The target was an ankyrin repeat protein from Legionella oakridgensis, possibly a single domain of it. Its site combined a loop with a neighbouring helical surface, where aromatic and aliphatic side chains lay beside arginines.

Target sequence: MRLVEAASKNDWPAVDGILSLSQVIPQRELDEALQKASEEGFSDIVKRMLADKRANPAACSFQAREFAISPAVTDSYALQMACYKGHDKVVALLLDDGRSDASVDNFRCIRLAAQMNHAAVVRILDAYLSARQIPYKPKIGTALTEKIEGVIDHSVEVMPRYETTFAVC

The starting design was a 67-residue minibinder: SRLRERQRHLARLEAAMRRLKRQEREAAASGGLTPKAADRFQKEIIFLQMSIDDTREQVRELEEALQ

Folding the sequences together gives this model.
Amino acid sequence: MRLVEAASKNDWPAVDGILSLSQVIPQRELDEALQKASEEGFSDIVKRMLADKRANPAACSFQAREFAISPAVTDSYALQMACYKGHDKVVALLLDDGRSDASVDNFRCIRLAAQMNHAAVVRILDAYLSARQIPYKPKIGTALTEKIEGVIDHSVEVMPRYETTFAVC
Amino acid sequence: SRLRERQRHLARLEAAMRRLKRQEREAAASGGLTPKAADRFQKEIIFLQMSIDDTREQVRELEEALQ
Repeated sequence: MRLVEAASKNDWPAVDGILSLSQVIPQRELDEALQKASEEGFSDIVKRMLADKRANPAACSFQAREFAISPAVTDSYALQMACYKGHDKVVALLLDDGRSDASVDNFRCIRLAAQMNHAAVVRILDAYLSARQIPYKPKIGTALTEKIEGVIDHSVEVMPRYETTFAVC
Repeated sequence: SRLRERQRHLARLEAAMRRLKRQEREAAASGGLTPKAADRFQKEIIFLQMSIDDTREQVRELEEALQ
């Protein structure tokens, strides 16, 4: 509870204190806090929690029943929410960490970013998947591929705001 | 039977979408559709629509496999 509340409110000193002093934090609280910080775009909180390593960025949503879907379709929920909300720095942090699955549920992350017209996130995900030679475009079909390419083509070129281990064009 | 399972899943998702959209309309009518609530409804609708689309494709593929 306290960790989730602190992360949800972007309270970095509280998050740091809880992670440094609390010896046993329930796994759900760790995972949910990371998911909330990622959804809200609190990149300093996300960075601190990823460095701590105890939270699992691959965790599913704890609200899957409300979406009328199985929990498995919400695996790597922190990444999915960052993509949906357009938090490009958080997306870069989660991808760089390496424990999130950008391919989850038929590439839902890049599909969400494209649906919401988050061009920077779409470019980050496209570059990430290309660098790992993951051929996602045949898997998602022509119509959605054209949507993704259209979002990139219609975006204003923006300098990257982050550093990653993969090239972003 | 895998086809029937996917068809039942699709029916559940479509029913959930109808409920969700009804809840959104009711919130809007009662003045309860704050910006936060509207964002939440939009998120849930998009996630649910993607699940519906993927399940429809699975049903289509299974029907073709029975040819």

Every structure and binding outcome here was computed, and none was measured. Each variant was built on the best design so far, the working design, and compared with it. Changes were always to the binder, whose second helix supplied most of the initial interface.

## Glutamate at 54

Glutamate in place of Asp54 was predicted to be deleterious. The aspartate had formed a salt bridge with the target's Arg111, close to its like-charged Asp105. The variant could not be placed reliably, suggesting that keeping the charge was not enough.

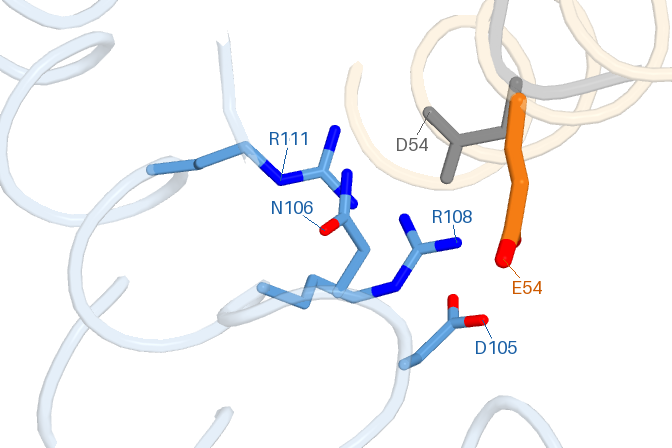
Glutamate in place of Asp54, overlaid on the earlier pose near Asp105 and Arg111, with the old side chain gray, the new one orange and target residues blue. Each close-up shows one of several predicted models, with close polar atoms joined by dashes; the text goes by what most predictions agree on, which may be fewer bonds.

## Histidine at 54

With histidine in place of Asp54, predicted binding was weaker. The pose was again uncertain. A bulkier, mostly neutral ring was presumably a poor substitute for a short acid beside the target's Arg111.

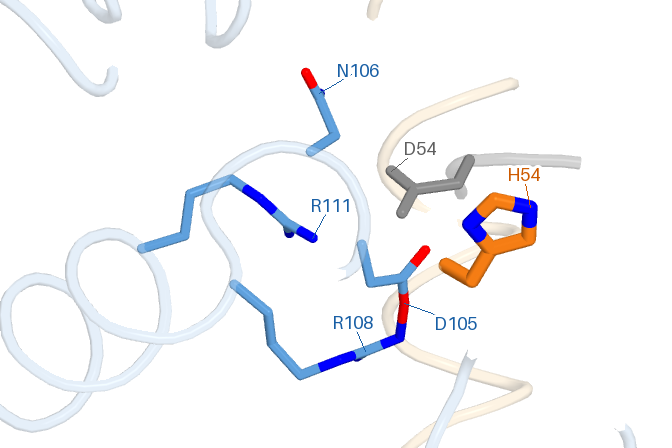
Histidine in place of Asp54, near the target's Asn106, Arg108 and Arg111.

## Positions 42 and 54

Tyrosine in place of Gln42, with glutamate in place of Asp54, was predicted to be strongly deleterious. Gln42 had only grazed the target's Tyr84 and Met116. Glutamate alone had cost less, so tyrosine probably added harm, but no dependable pose showed how.

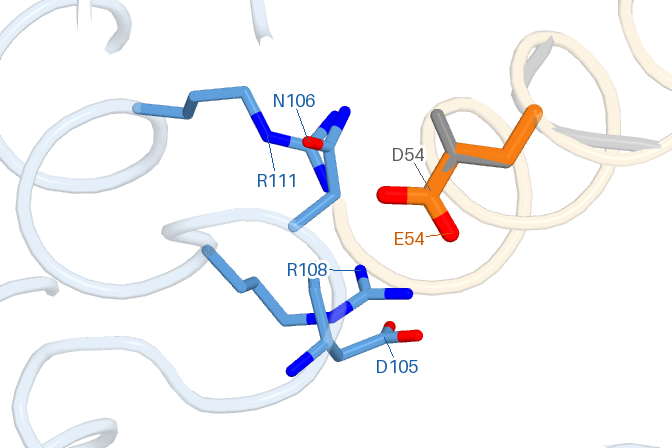
Glutamate in place of Asp54, overlaid on the earlier pose near the target's Asp105 and Arg111.

## Aspartate at 51

Aspartate in place of Ser51 made predicted binding much stronger. Serine had hydrogen-bonded to the target's Arg108, whereas aspartate formed salt bridges with both Arg108 and Arg65, probably a better match for this positive patch. The binder shifted, bringing its Arg40 and Phe41 against the target's loop at Phe67 and moving its Asp54 away from Asp105. This became the working design.

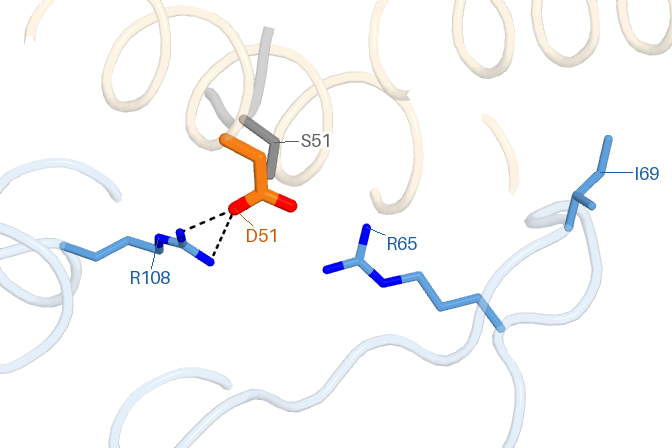
Aspartate in place of Ser51, with the target's Arg65 and Arg108.

## Phenylalanine at 19

Phenylalanine in place of Arg19, on the first helix, was predicted to be neutral. Arginine had rested against the target's Ile69, while the ring merely brushed Ile69 and Phe67. The position seemed peripheral, and arginine stayed.

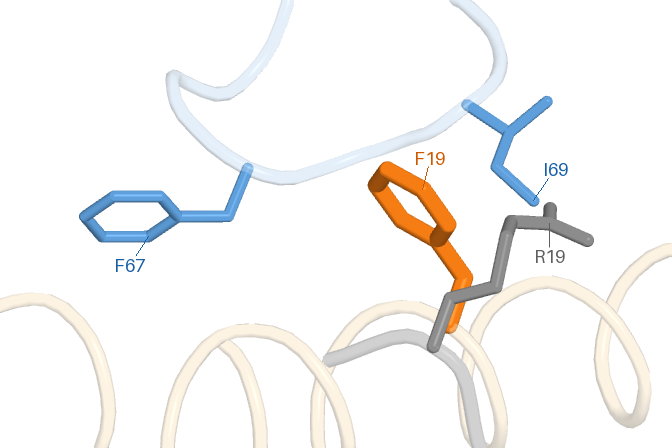
Phenylalanine in place of Arg19, with the target's Phe67 and Ile69.

## Phenylalanine at 20

Predicted binding was essentially unchanged with phenylalanine in place of Leu20. Leucine had lain against the target's Phe67, and the ring found no lasting partner. That contact appeared dispensable, though leucine was retained.

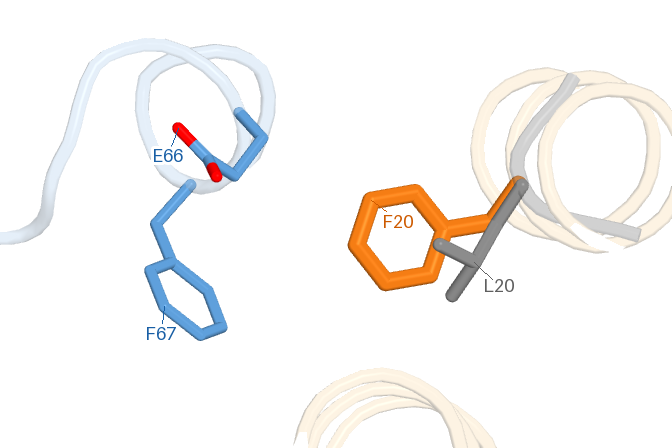
Phenylalanine in place of Leu20, near the target's Glu66 and Phe67.

## Positions 37, 44 and 54

Leucine in place of both Ala37 and Glu44, with glutamine in place of Asp54, gave much weaker predicted binding. The binder moved, and its Leu44 met the target's Gln63, Ala64 and Ile69 instead of Arg65 and Phe67. Leu37 leaned on Phe67, but Gln54 could not keep the salt bridges to Arg108 and Arg111. The added hydrophobic contact apparently did not repay these losses.

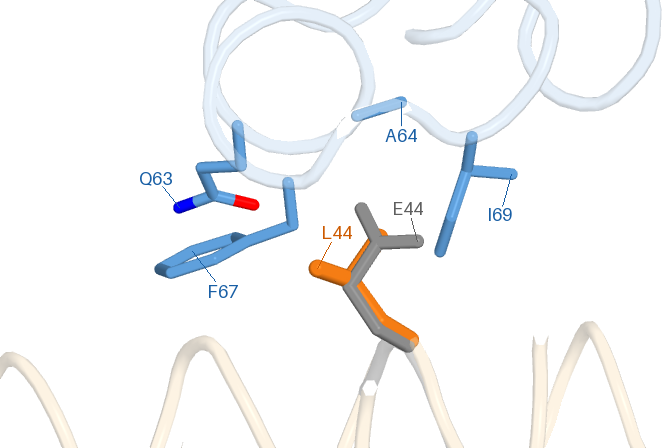
Leucine in place of Glu44, near the target's Gln63, Ala64 and Ile69, with the old binder overlaid on the new pose.

## Lysine at 47

Lysine in place of Phe47 was predicted to be highly deleterious. The ring had nestled against the target's Tyr84 and Leu112, and without it no convincing pose emerged. A charged, flexible chain probably suited this hydrophobic patch poorly.

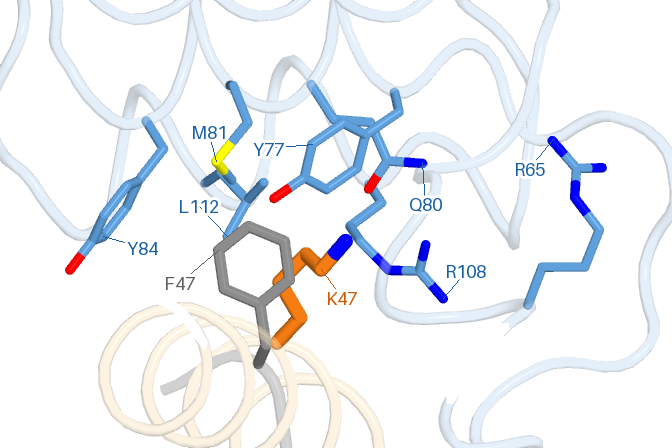
Lysine in place of Phe47, near the target's Met81, Tyr84 and Leu112.

## Positions 23, 40 and 46

Leucine in place of Gln23, lysine in place of Arg40 and valine in place of Ile46 were together predicted to be beneficial. Leu23 still only skimmed the target's Phe67, Lys40 preserved the salt bridge to Glu66, and Val46 settled more firmly on Tyr84. The binder's Glu44 also gained hydrogen bonds to the backbone of the target's Phe67 and Ala68. No single change could be credited, and all three entered the working design.

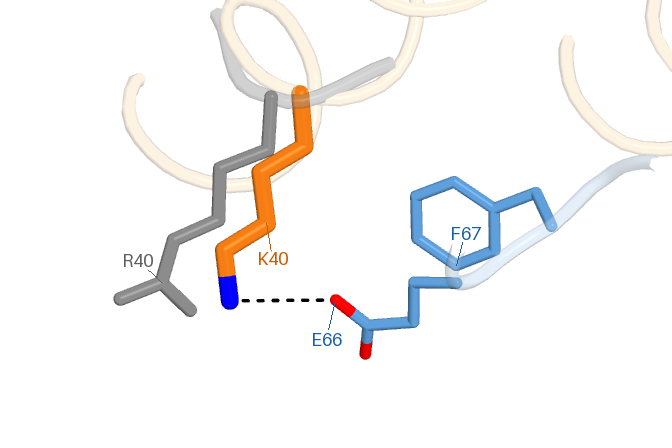
Lysine in place of Arg40, with the target's Glu66 and Phe67.

## Tyrosine at 41

Tyrosine in place of Phe41 left predicted binding about the same. Either ring lay against the target's Phe67, so the hydroxyl seemed to add nothing. Phenylalanine remained.

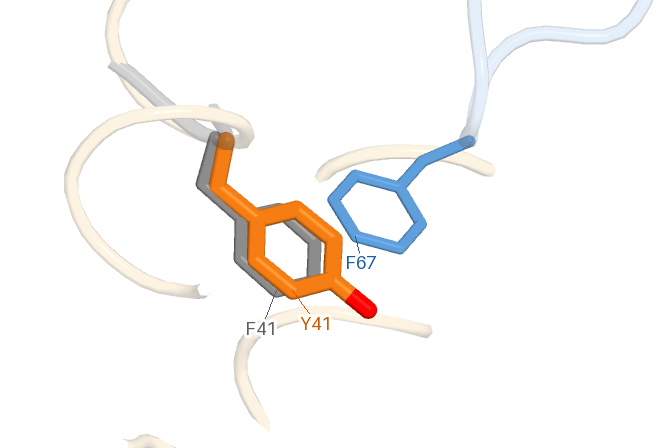
Tyrosine in place of Phe41, with the target's Phe67.

## Glutamate at 39

Glutamate in place of Asp39 was predicted to be neutral. Both acids made only glancing contact with the target's Tyr84, which likely explained the indifference. The change was not kept.

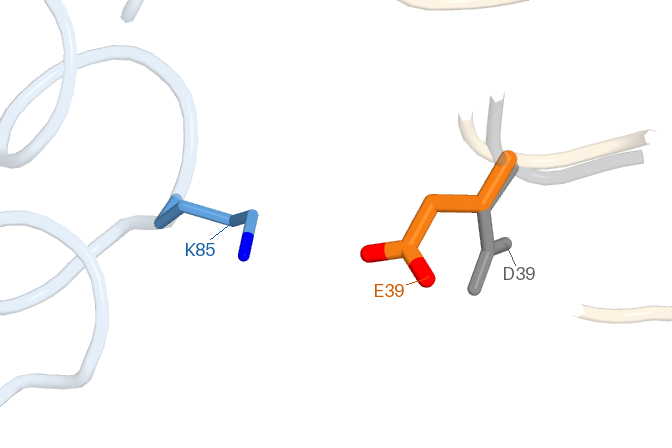
Glutamate in place of Asp39, near the target's Lys85.

## Positions 40, 44 and 51

Predicted binding became far weaker with arginine in place of Lys40, methionine in place of Glu44 and serine in place of Asp51. Arg40 kept the salt bridge to the target's Glu66. Methionine lay against the loop but lost glutamate's hydrogen bonds to its backbone, and serine traded the salt bridges to Arg65 and Arg108 for a hydrogen bond to Arg108. Undoing the earlier gain at 51 plausibly contributed.

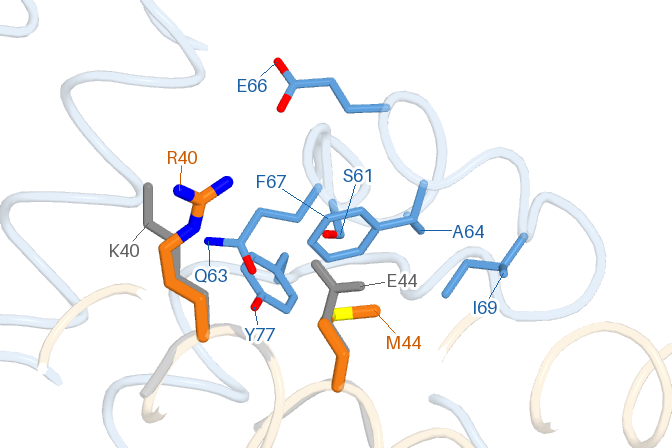
Methionine in place of Glu44 and arginine in place of Lys40, near the target's Ala64, Glu66 and Phe67, with the old binder overlaid on the new pose.

## Positions 20, 37 and 47

Phenylalanine in place of Leu20, glycine in place of Ala37 and tyrosine in place of Phe47 were jointly predicted to be deleterious. Phe20 now reached the target's Phe67 and Ile69, while Gly37 lost alanine's faint contact with Phe67. Tyr47 hydrogen-bonded to the target's Gln80 but left Tyr84, and the binder's Glu44 lost bonds to the loop backbone. A repositioned ring or a glycine-loosened helix could have been responsible.

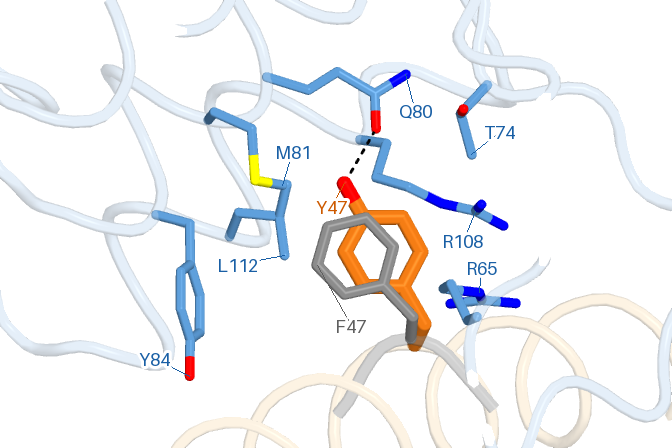
Tyrosine in place of Phe47, with the target's Gln80, Met81, Tyr84 and Leu112.

## Positions 16, 42 and 47

Threonine in place of Ala16, asparagine in place of Gln42 and aspartate in place of Phe47 greatly weakened predicted binding. The variant had no trustworthy pose. Positions 16 and 42 had contributed little contact, so the likeliest cause was stripping the ring from the target's Met81, Tyr84 and Leu112.

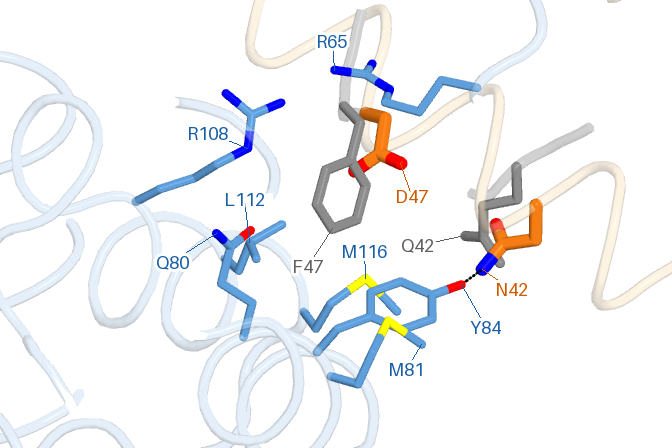
Aspartate in place of Phe47 and asparagine in place of Gln42, near the target's Tyr84, Leu112 and Met116.

## Positions 43 and 54

Tyrosine in place of Lys43, with glutamate in place of Asp54, was predicted to be strongly deleterious. Lysine had lain along the target's Met81 and Tyr84 and paired with its Glu39. In the shifted pose, tyrosine met Tyr77 instead, and Glu54 held Arg111 but not Arg108. Either change may have displaced the helix.

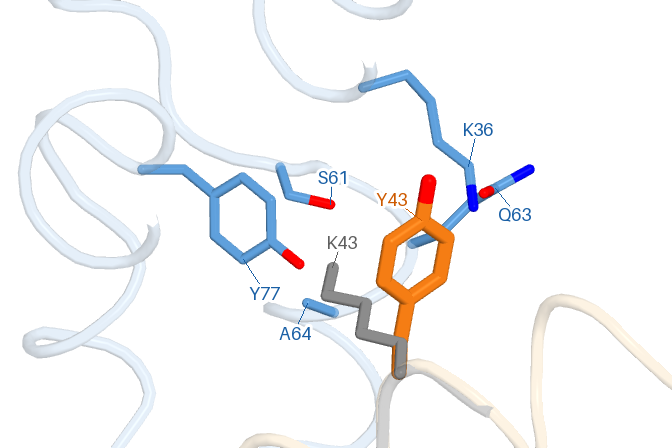
Tyrosine in place of Lys43, near the target's Tyr77, with the old binder overlaid on the new pose.

## Positions 44 and 54

With aspartate in place of Glu44 and methionine in place of Asp54, predicted binding was much weaker. The placement was too uncertain to interpret. Aspartate may have been too short to reach the target's loop backbone, and methionine had no charge to offer its Arg108 and Arg111.

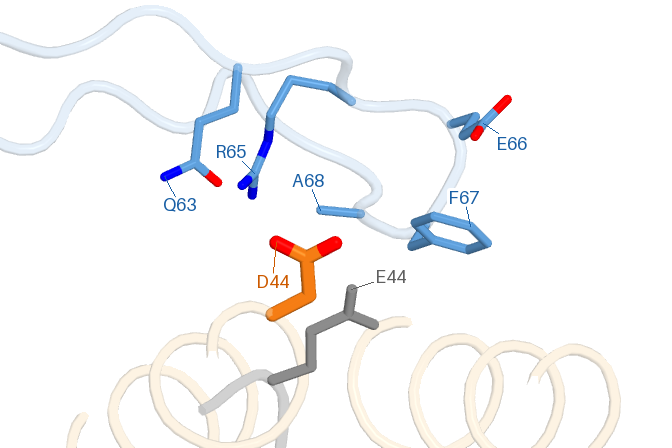
Aspartate in place of Glu44, near the target's Glu66, Phe67 and Ala68.

## Positions 47, 50 and 51

Serine in place of Phe47, glutamine in place of Met50 and leucine in place of Asp51 were predicted to be severely deleterious. No reliable pose was found. The variant had given up hydrophobic side chains against the target's Leu112 and the acid facing its Arg65 and Arg108, so blame could not be apportioned.

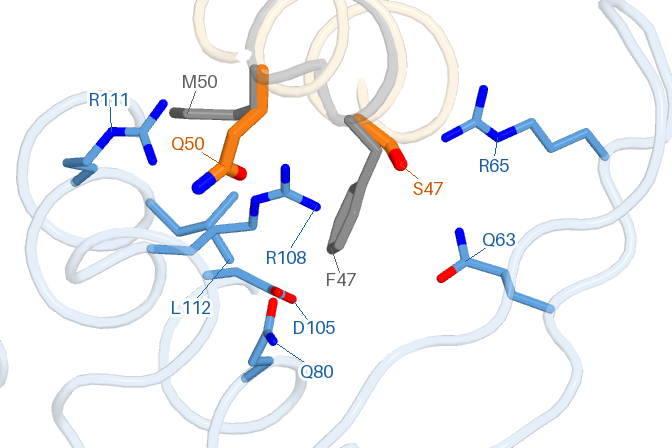
Serine in place of Phe47 and glutamine in place of Met50, overlaid on the earlier pose near the target's Arg108, Arg111 and Leu112.

## Positions 44 and 50

Histidine in place of Glu44, with valine in place of Met50, gave stronger predicted binding. Histidine gave up glutamate's bonds to the backbone of the target's Phe67 and Ala68, but hydrogen-bonded to Glu66 and lay against Phe67. Valine kept methionine's contacts with Arg108, Arg111 and Leu112, adding contact with Gln115 and a backbone hydrogen bond to Arg111. Salt bridges to the target's Glu39 and Arg65 were lost, as was Asp54's to Arg108, so closer fit may have outweighed charge pairing. Both changes were kept, their separate effects unknown.

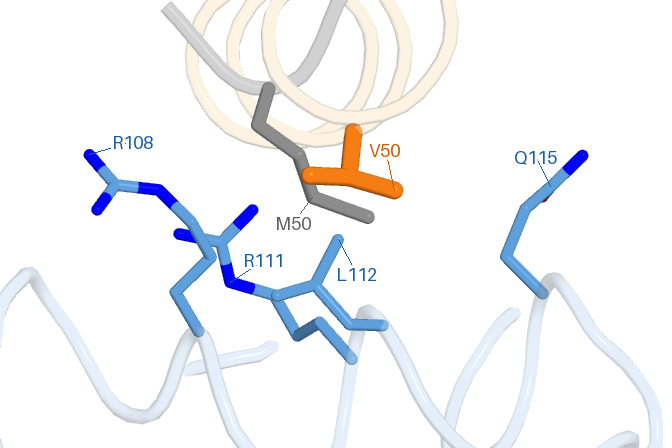
Valine in place of Met50, with the target's Arg108, Arg111, Leu112 and Gln115.

## What the target wanted

That variant was the best overall, with a confidently modelled interface and far stronger predicted binding than the start.

Final sequence: SRLRERQRHLARLEAAMRRLKRLEREAAASGGLTPKAADKFQKHIVFLQVDIDDTREQVRELEEALQ

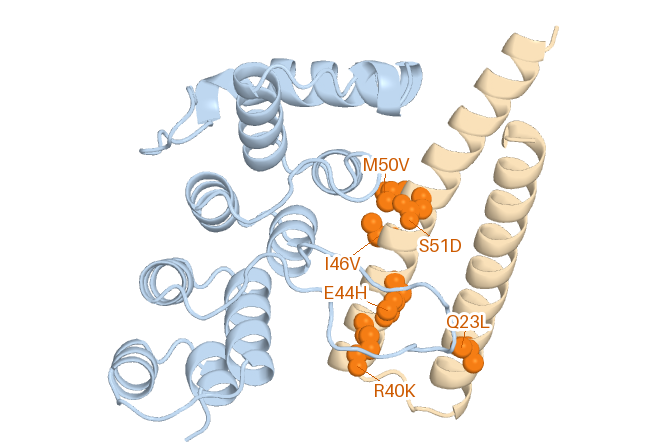
The final complex, with the target pale blue, the binder pale orange and side chains differing from the start as orange spheres.

The predictions favored an interface carried by the binder's second helix. At its centre sat Phe47, against the target's Met81, Tyr84 and Leu112, flanked by compact valines at 46 and 50 and by Lys43 reaching along Tyr84. Short acids suited the arginine patch: Asp51, the only gain isolated to one change, finally paired with the target's Arg108 and Arg111, while Asp54 hydrogen-bonded to its Asn106.

At the target's loop, the predictions favored a positive residue at 40 for Glu66, a side chain at 44 able to hydrogen-bond to the loop, such as histidine or glutamate, and hydrophobic cover for Phe67 from positions 20, 23 and 41. They argued against charged or small polar residues at 47, losing the acid at 51 and replacing Asp54, even with glutamate. Tyrosine at 43 or 47 and leucine, methionine or aspartate at 44 were also disfavored, though only in combination with other changes.